Student: The target is an Immunity protein 45 domain-containing protein from Hyphomicrobiales, possibly just one domain of it: MPLLTELEEPQLDRGDILRLSDNYDTGPGTGPVDLLVFDPRDDTCGLGLVVASGYKAGLILQIFPRESIHADGGLSAEWLIANWRDWFIFTYHEGSPPLEKALVLRADNRTLPQEL

The starting design is a 93-residue minibinder: SEELKEEIIRAIKAIIAMAEIHKNLSTEFLPKMDPEKADKMIKELEEILEEFEKTGDFKVLEKLKKVAEKYGEGPAVKLKRHVEYLEKKLKEQ

Structure prediction before any mutation:
């Protein structure tokens, strides 16, 4: 799983997972939280993140503005890294959650466990 | 400083974008804002942004604080957080 900061393709596509190293305001508990990149299908905005793990799984975390769209149509990694603090400014801590440890799992590299 | 000026500009633009999105929906980051209030706040922020881009006057943070207090919900709560952070950073210079 590559780091968000080290992606060869500098965008997140619909269906990709962004794994944060900590469970910031996404529910009780500690440990990593998975965020699924989704397309709201609304041309007034960009892509968004839905919580894909933990207590808040299935809830929309945030939808981003059109400026977040990479030239190839995905969520720009550069925009997300540069703007994350402005959008996710903490009410609990003086700072943004670090994206420097955030991991990316591409949608075409995921399968369900065989023994669901 | 020029860095702080750009941070203020980015913060104002972020709040405007949040308000546009949050006229129509709630997210886990932010609840929906009443659309009429959101439109008024956006207009006020756009005027403040235009003035600040011309003047660079850091008293803009006082104006932004008043806007955050006036509207008090949704993106305005995030605006209050931005002002608090930016005021602290200005004092450190």
């Amino acid at each position: 799983m590559p780091l968000l900061t080290e992606l060869e393709e500098p965008q997140l596509d619909r269906g990709d997972i962004l794994r944060l190293s900590d469970n910031y305001d996404t529910g009780p508990g500690t440990g990593p939280v998975d965020l699924l990149v989704f397309d709201p299908r609304d041309d007034t905005c960009g892509l968004g993140l839905v919580v894909a793990s933990g207590y808040k799984a299935g809830l929309i975390l945030q939808i981003f503005p059109r400026e977040s769209i990479h030239a190839d149509g995905g969520l720009s990694a550069e925009w997300l890294i540069a703007n994350w603090r402005d959008w996710f400014i903490f009410t609990y801590h003086e700072g943004s959650p670090p994206l420097e440890k955030a991991l990316v799992l591409r949608a075409d590299n995921r399968t369900l466990p065989q023994e669901l | 400083s020029e860095e702080l000026k750009e941070e203020i500009i980015r913060a104002i633009k972020a709040i405007i974008a949040m308000a546009e999105i949050h006229k129509n929906l709630s997210t886990e980051f932010l609840p929906k804002m009443d659309p009429e209030k959101a439109d008024k706040m956006i207009k006020e922020l756009e005027e403040i942004l235009e003035e600040f881009e011309k003047t660079g006057d850091f008293k803009v943070l006082e104006k932004l604080k008043k806007v955050a207090e006036k509207y008090g919900e949704g993106p305005a709560v995030k605006l209050k957080r931005h002002v608090e952070y930016l005021e602290k950073k200005l004092k450190e210079q």

How does it sit?

Tutor: All structures and binding outcomes here are computed, not measured. The binder's first helix lays Ala17, Met18 and Ile21 against target Trp87, while its Arg10 forms a salt bridge with target Asp86. The following loop runs along target residues 59 to 63, and the fourth helix covers target Ile89. Each round mutates the baseline, the best design so far.

Student: Does I21F reduce the binder's hold on the target?

Tutor: Yes, the predicted hold is greatly reduced. In the first helix, Ile21 rests against target Phe64, Pro65 and Trp87. Phenylalanine also reaches target Cys45 and Ile63, but binder Ala17 leaves target Pro65. The ring may wedge the helix away.

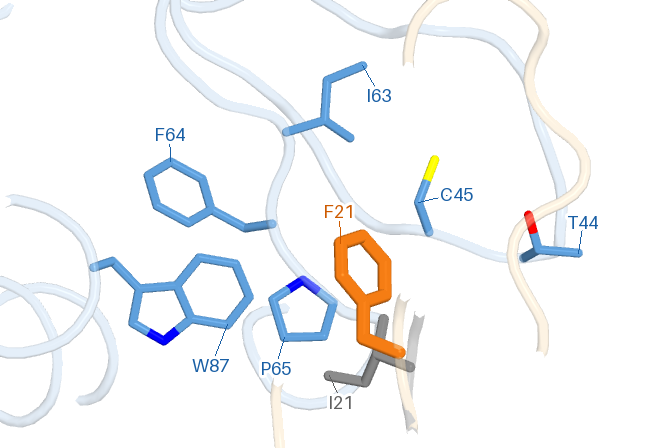
I21F, with the old binder overlaid on the new pose: old side chain gray, new orange, and target residues, including Phe64, Pro65 and Trp87, blue. Only one of the repeated predictions is pictured each time, with dashes for its possible hydrogen bonds; the discussion ignores those that don't recur across predictions.

Student: Where does A17I stand relative to the baseline?

Tutor: Behind it, in predicted binding. This first-helix position still touches target Pro65 and Trp87, but binder Ile21 loses target Phe64, and two hydrogen bonds vanish while another forms. A branched side chain probably disturbs the seating.

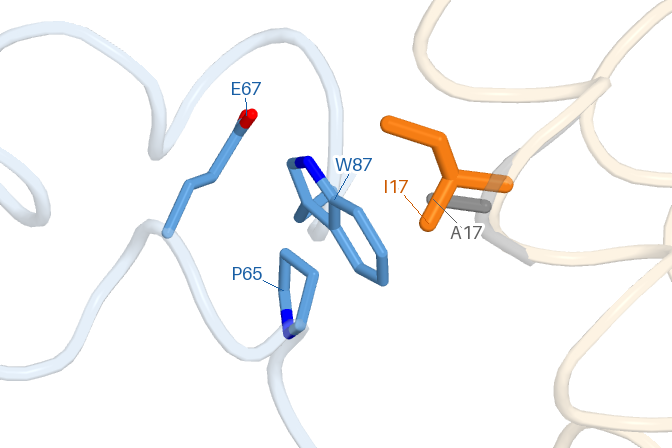
A17I beside target Pro65, Glu67 and Trp87.

Student: Is H22L neutral for binding?

Tutor: Yes, it is predicted to be about neutral, and isn't kept. Leucine gives up this first-helix histidine's hydrogen bond to target Gln62. Binder Ile21 and Leu25 gain contacts, which may compensate.

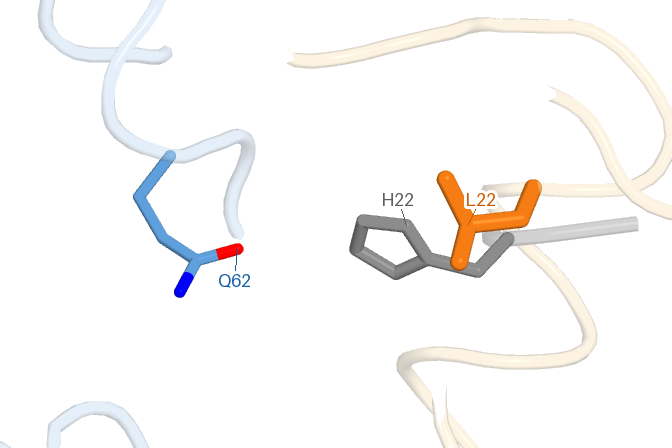
H22L beside target Gln62.

Student: Does E7Y make the binder less effective?

Tutor: Yes, less effective, as modelled. Glu7, early in the first helix, has no stable target contact, and tyrosine only grazes target Ile89. The contacts don't explain the decline.

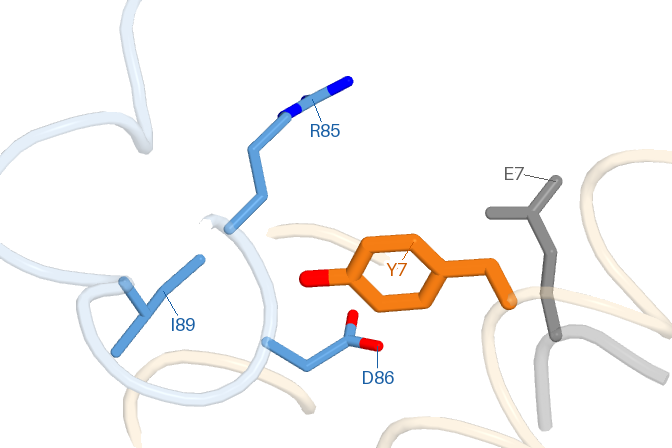
E7Y with target Arg85, Asp86 and Ile89.

Student: Does M18W loosen the hold?

Tutor: Yes, the predicted hold falls sharply. Binder Met18 lies against target Trp87, whereas the tryptophan variant cannot be placed reliably. Perhaps a flexible chain fits where a rigid double ring cannot.

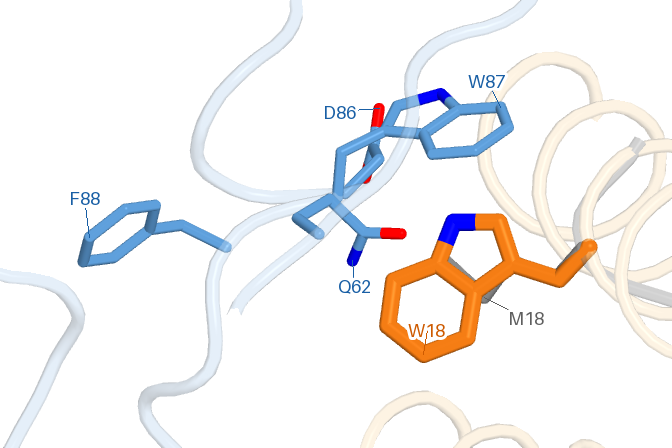
M18W with target Gln62, Trp87 and Phe88.

Student: How does H82W compare with the baseline?

Tutor: It falls behind in computed binding. Both fourth-helix residues touch target Asp86 and Ile89 and hydrogen-bond to the Asp86 backbone. Binder Arg10 loses its bond to target Ala82, but that also happens with H22L, so the cause is unclear.

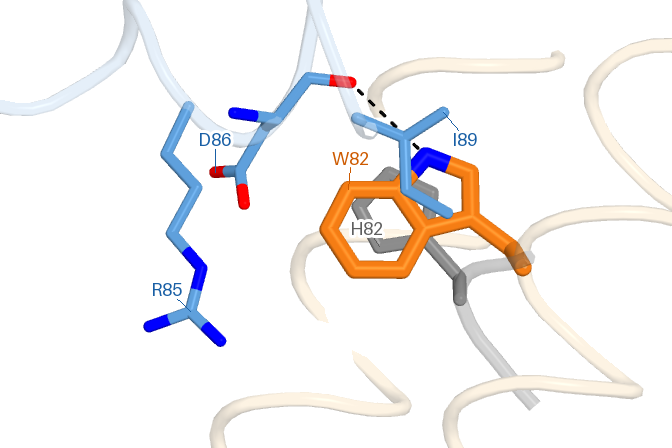
H82W beside target Asp86 and Ile89.

Student: Is A14M+K88Y a neutral change?

Tutor: No, it's predicted to be detrimental. In the first helix, Met14 presses on target Asp86 and Trp87, which alanine only brushes. In the fourth, Tyr88 forfeits lysine's salt bridge to target Glu94. The binder also shifts, and neither mutation can be blamed alone.

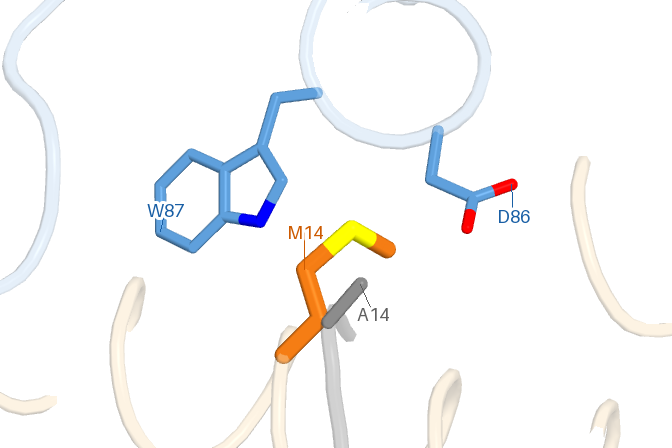
A14M beside target Asp86 and Trp87.

Student: Does L25F+R81K render the binder less effective?

Tutor: No, it's predicted to be more effective, and becomes the baseline. In the loop, Leu25 touches only target Ile63, while Phe25 also spans Pro40, Asp42 and Cys45. Fourth-helix position 81 trades target Ile89 for Phe90. The ring's wider coverage plausibly helps, though the mutations arrive together.

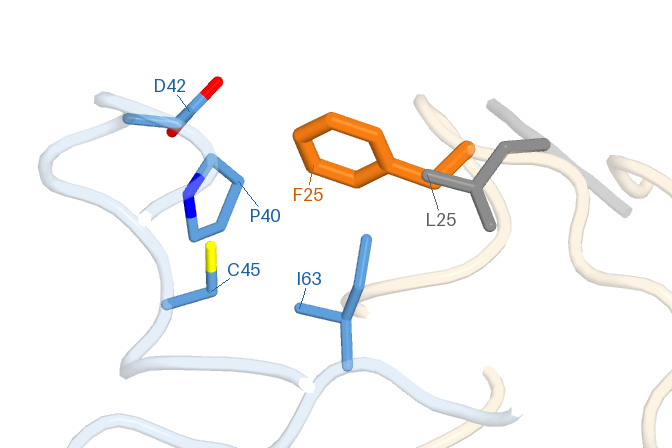
L25F with target Pro40, Asp42, Cys45 and Ile63.

Student: Does A17E+E28A weaken the hold?

Tutor: No, the expected hold is about the same, so the baseline stays. Binder Glu17 retains target Pro65 and Trp87 but approaches the like-charged Glu67. In the loop, Ala28 loses the salt bridge to target Lys56 yet keeps the backbone hydrogen bond to target Ile60. That bridge may be dispensable, unless the mutations offset each other.

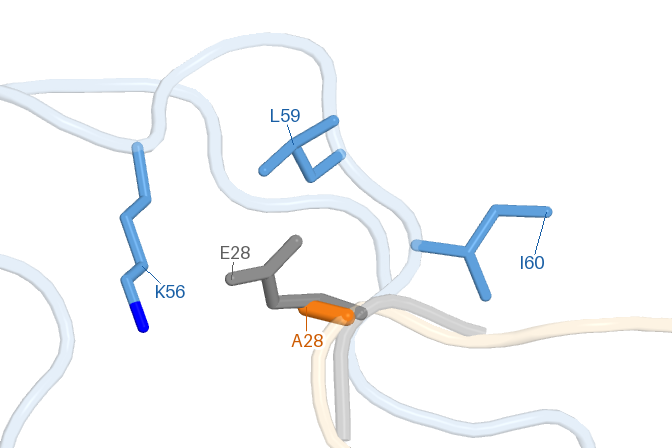
E28A beside target Lys56, Leu59 and Ile60.

Student: Where does A17Y stand?

Tutor: Far behind the baseline, by prediction. Tyrosine adds target Ile63 and Phe64 to alanine's contacts, but binder Ile21 loses both, along with target Pro65. The ring seems to displace its neighbour from that nonpolar patch.

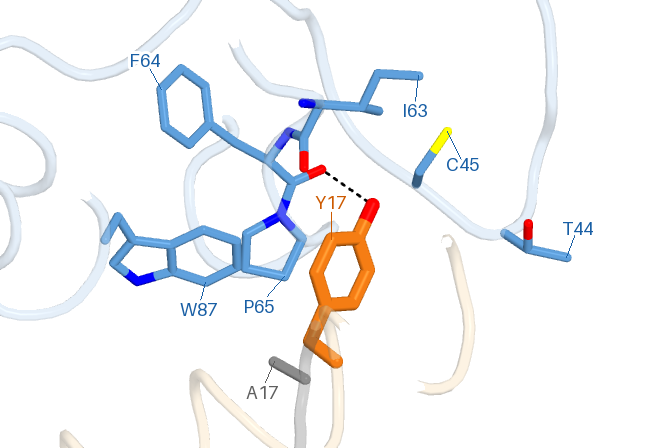
A17Y with target Ile63, Phe64, Pro65 and Trp87.

Student: Is F29Q+L30Y neutral?

Tutor: No, it's beneficial in the predictions, and both loop mutations are kept. Binder Phe29 lies against target Leu61, Phe90 and Thr91, whereas glutamine just grazes target Asp25. Binder Tyr30 loses leucine's faint touch on target Gln62. Although binder Glu28 gains packing against target Ile60, the contacts don't readily explain the improvement.

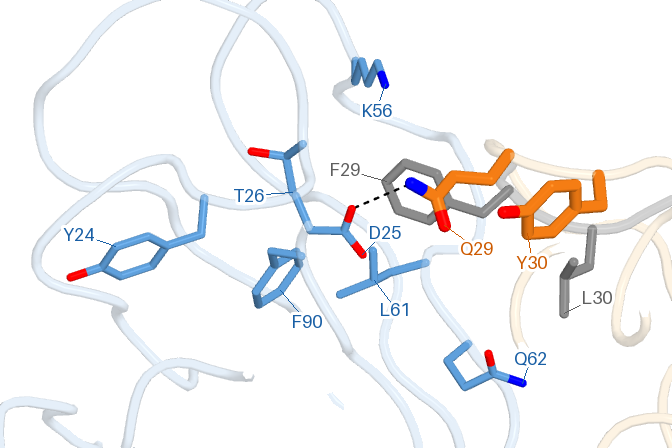
F29Q+L30Y with target Asp25, Leu61, Gln62 and Phe90.

Student: Does R10H+M18S make binding less effective?

Tutor: Yes, as computed. Binder His10 replaces the salt bridge to target Asp86 with a hydrogen bond, and Ser18 still meets target Trp87 but offers less nonpolar surface. Either loss could be responsible.

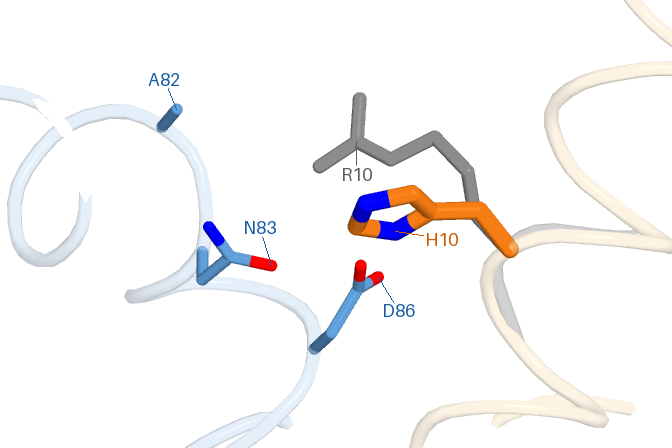
R10H with target Ala82, Asn83 and Asp86.

Student: Does F25S reduce the hold?

Tutor: Yes, the modelled hold is reduced. Serine abandons target Pro40, Asp42 and Cys45 and scarcely reaches Ile63. This lone mutation supports the idea that the ring's coverage matters.

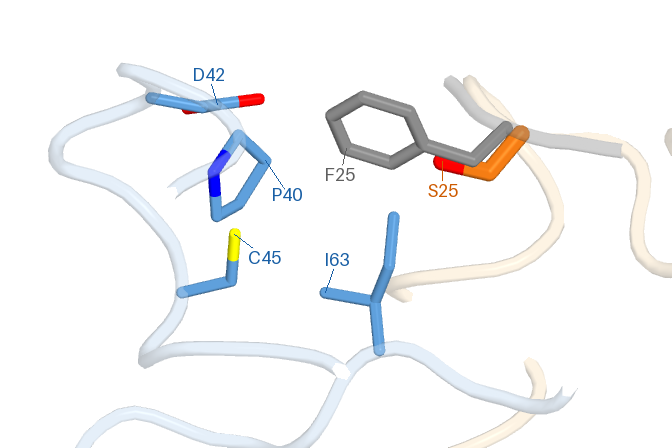
F25S with target Pro40, Asp42, Cys45 and Ile63.

Student: Where does I21A+Y85V fall against the baseline?

Tutor: Far behind in predicted binding. Binder Ala21 loses target Phe64, Pro65 and Trp87 and only skims Ile63, while fourth-helix Val85 keeps tyrosine's contact with target Ile89. The emptied patch is the likelier cause, though this round doesn't isolate it.

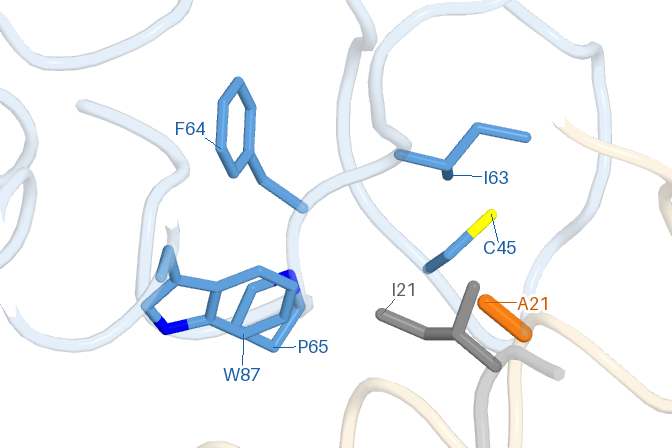
I21A with target Ile63, Phe64, Pro65 and Trp87.

Student: Is T27S+K81E neutral for binding?

Tutor: No, it's expected to be detrimental. Without threonine's methyl group, loop position 27 keeps target Ile60 but swaps Leu61 for Gln62. Binder Glu81 hardly reaches target Ile89, which lysine rests against. New hydrogen bonds elsewhere apparently don't repay the lost packing, and either mutation may contribute.

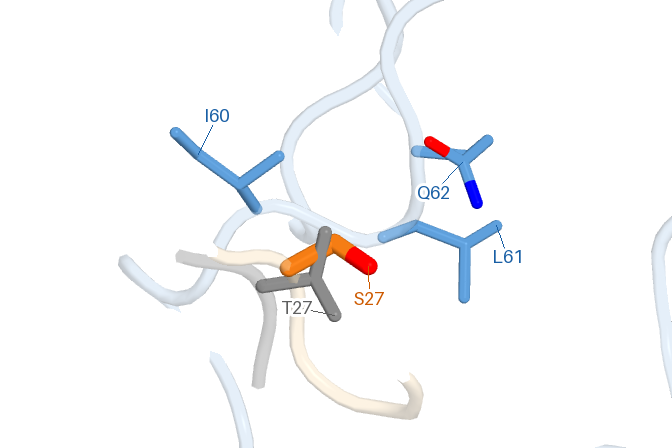
T27S beside target Ile60, Leu61 and Gln62.

Student: Does K78L leave the binder less effective?

Tutor: No, more effective by prediction, and it is kept. In the fourth helix, Lys78 hydrogen-bonds to the backbone of target Trp87, whereas leucine nestles against Trp87 and Ile89. Covering those nonpolar groups is probably worth more than the bond. Binder Glu28 also gains a hydrogen bond to target Tyr24.

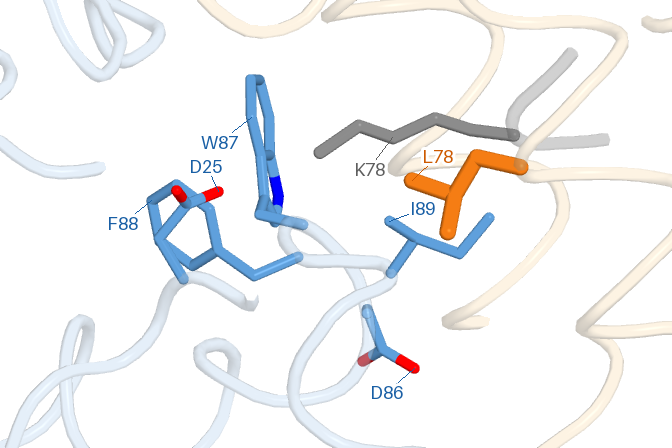
K78L with target Trp87, Phe88 and Ile89.

Student: Which design is best overall?

Tutor: The one carrying L25F+F29Q+L30Y+K78L+R81K, with a confidently modelled interface and far better predicted binding than the start: SEELKEEIIRAIKAIIAMAEIHKNFSTEQYPKMDPEKADKMIKELEEILEEFEKTGDFKVLEKLKKVAEKYGEGPAVLLKKHVEYLEKKLKEQ

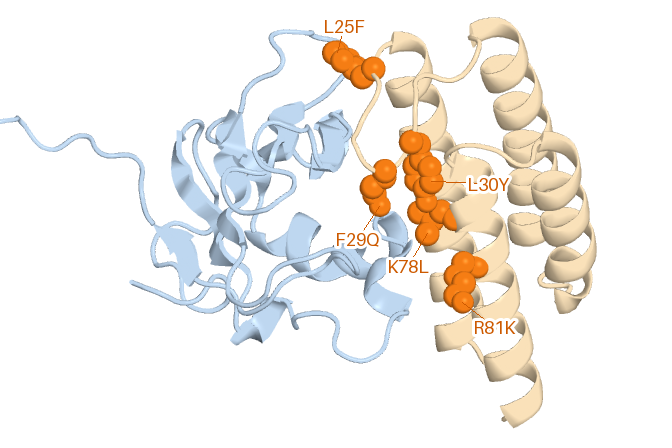
The whole final complex, target pale blue and binder pale orange, with side chains that differ from the start as orange spheres.

Student: What does this target want from a binder?

Tutor: The predictions favor well-fitted nonpolar side chains around target Pro65, Trp87 and Ile89: on the binder, compact Ala17, flexible Met18, and medium-sized Ile21 and Leu78. They also favor a broad ring at binder position 25, over target Pro40, Asp42 and Ile63, and the binder's Gln29 and Tyr30 together, for unclear reasons.

Paired mutations lend weaker support to keeping binder Arg10 opposite target Asp86, Thr27 along the target strand, and Lys81 against target Ile89. Binder His82 and Tyr85 complete the fourth helix's face, now against target Tyr92. At binder position 28, the backbone hydrogen bond may matter more than the charge.

The predictions disfavor aromatic bulk at binder positions 17, 18 and 21, isoleucine at 17, tryptophan at 82, and a small residue at 25 or, probably, 21. A larger side chain can add contacts while costing its neighbours theirs, so judge the fit of the whole patch.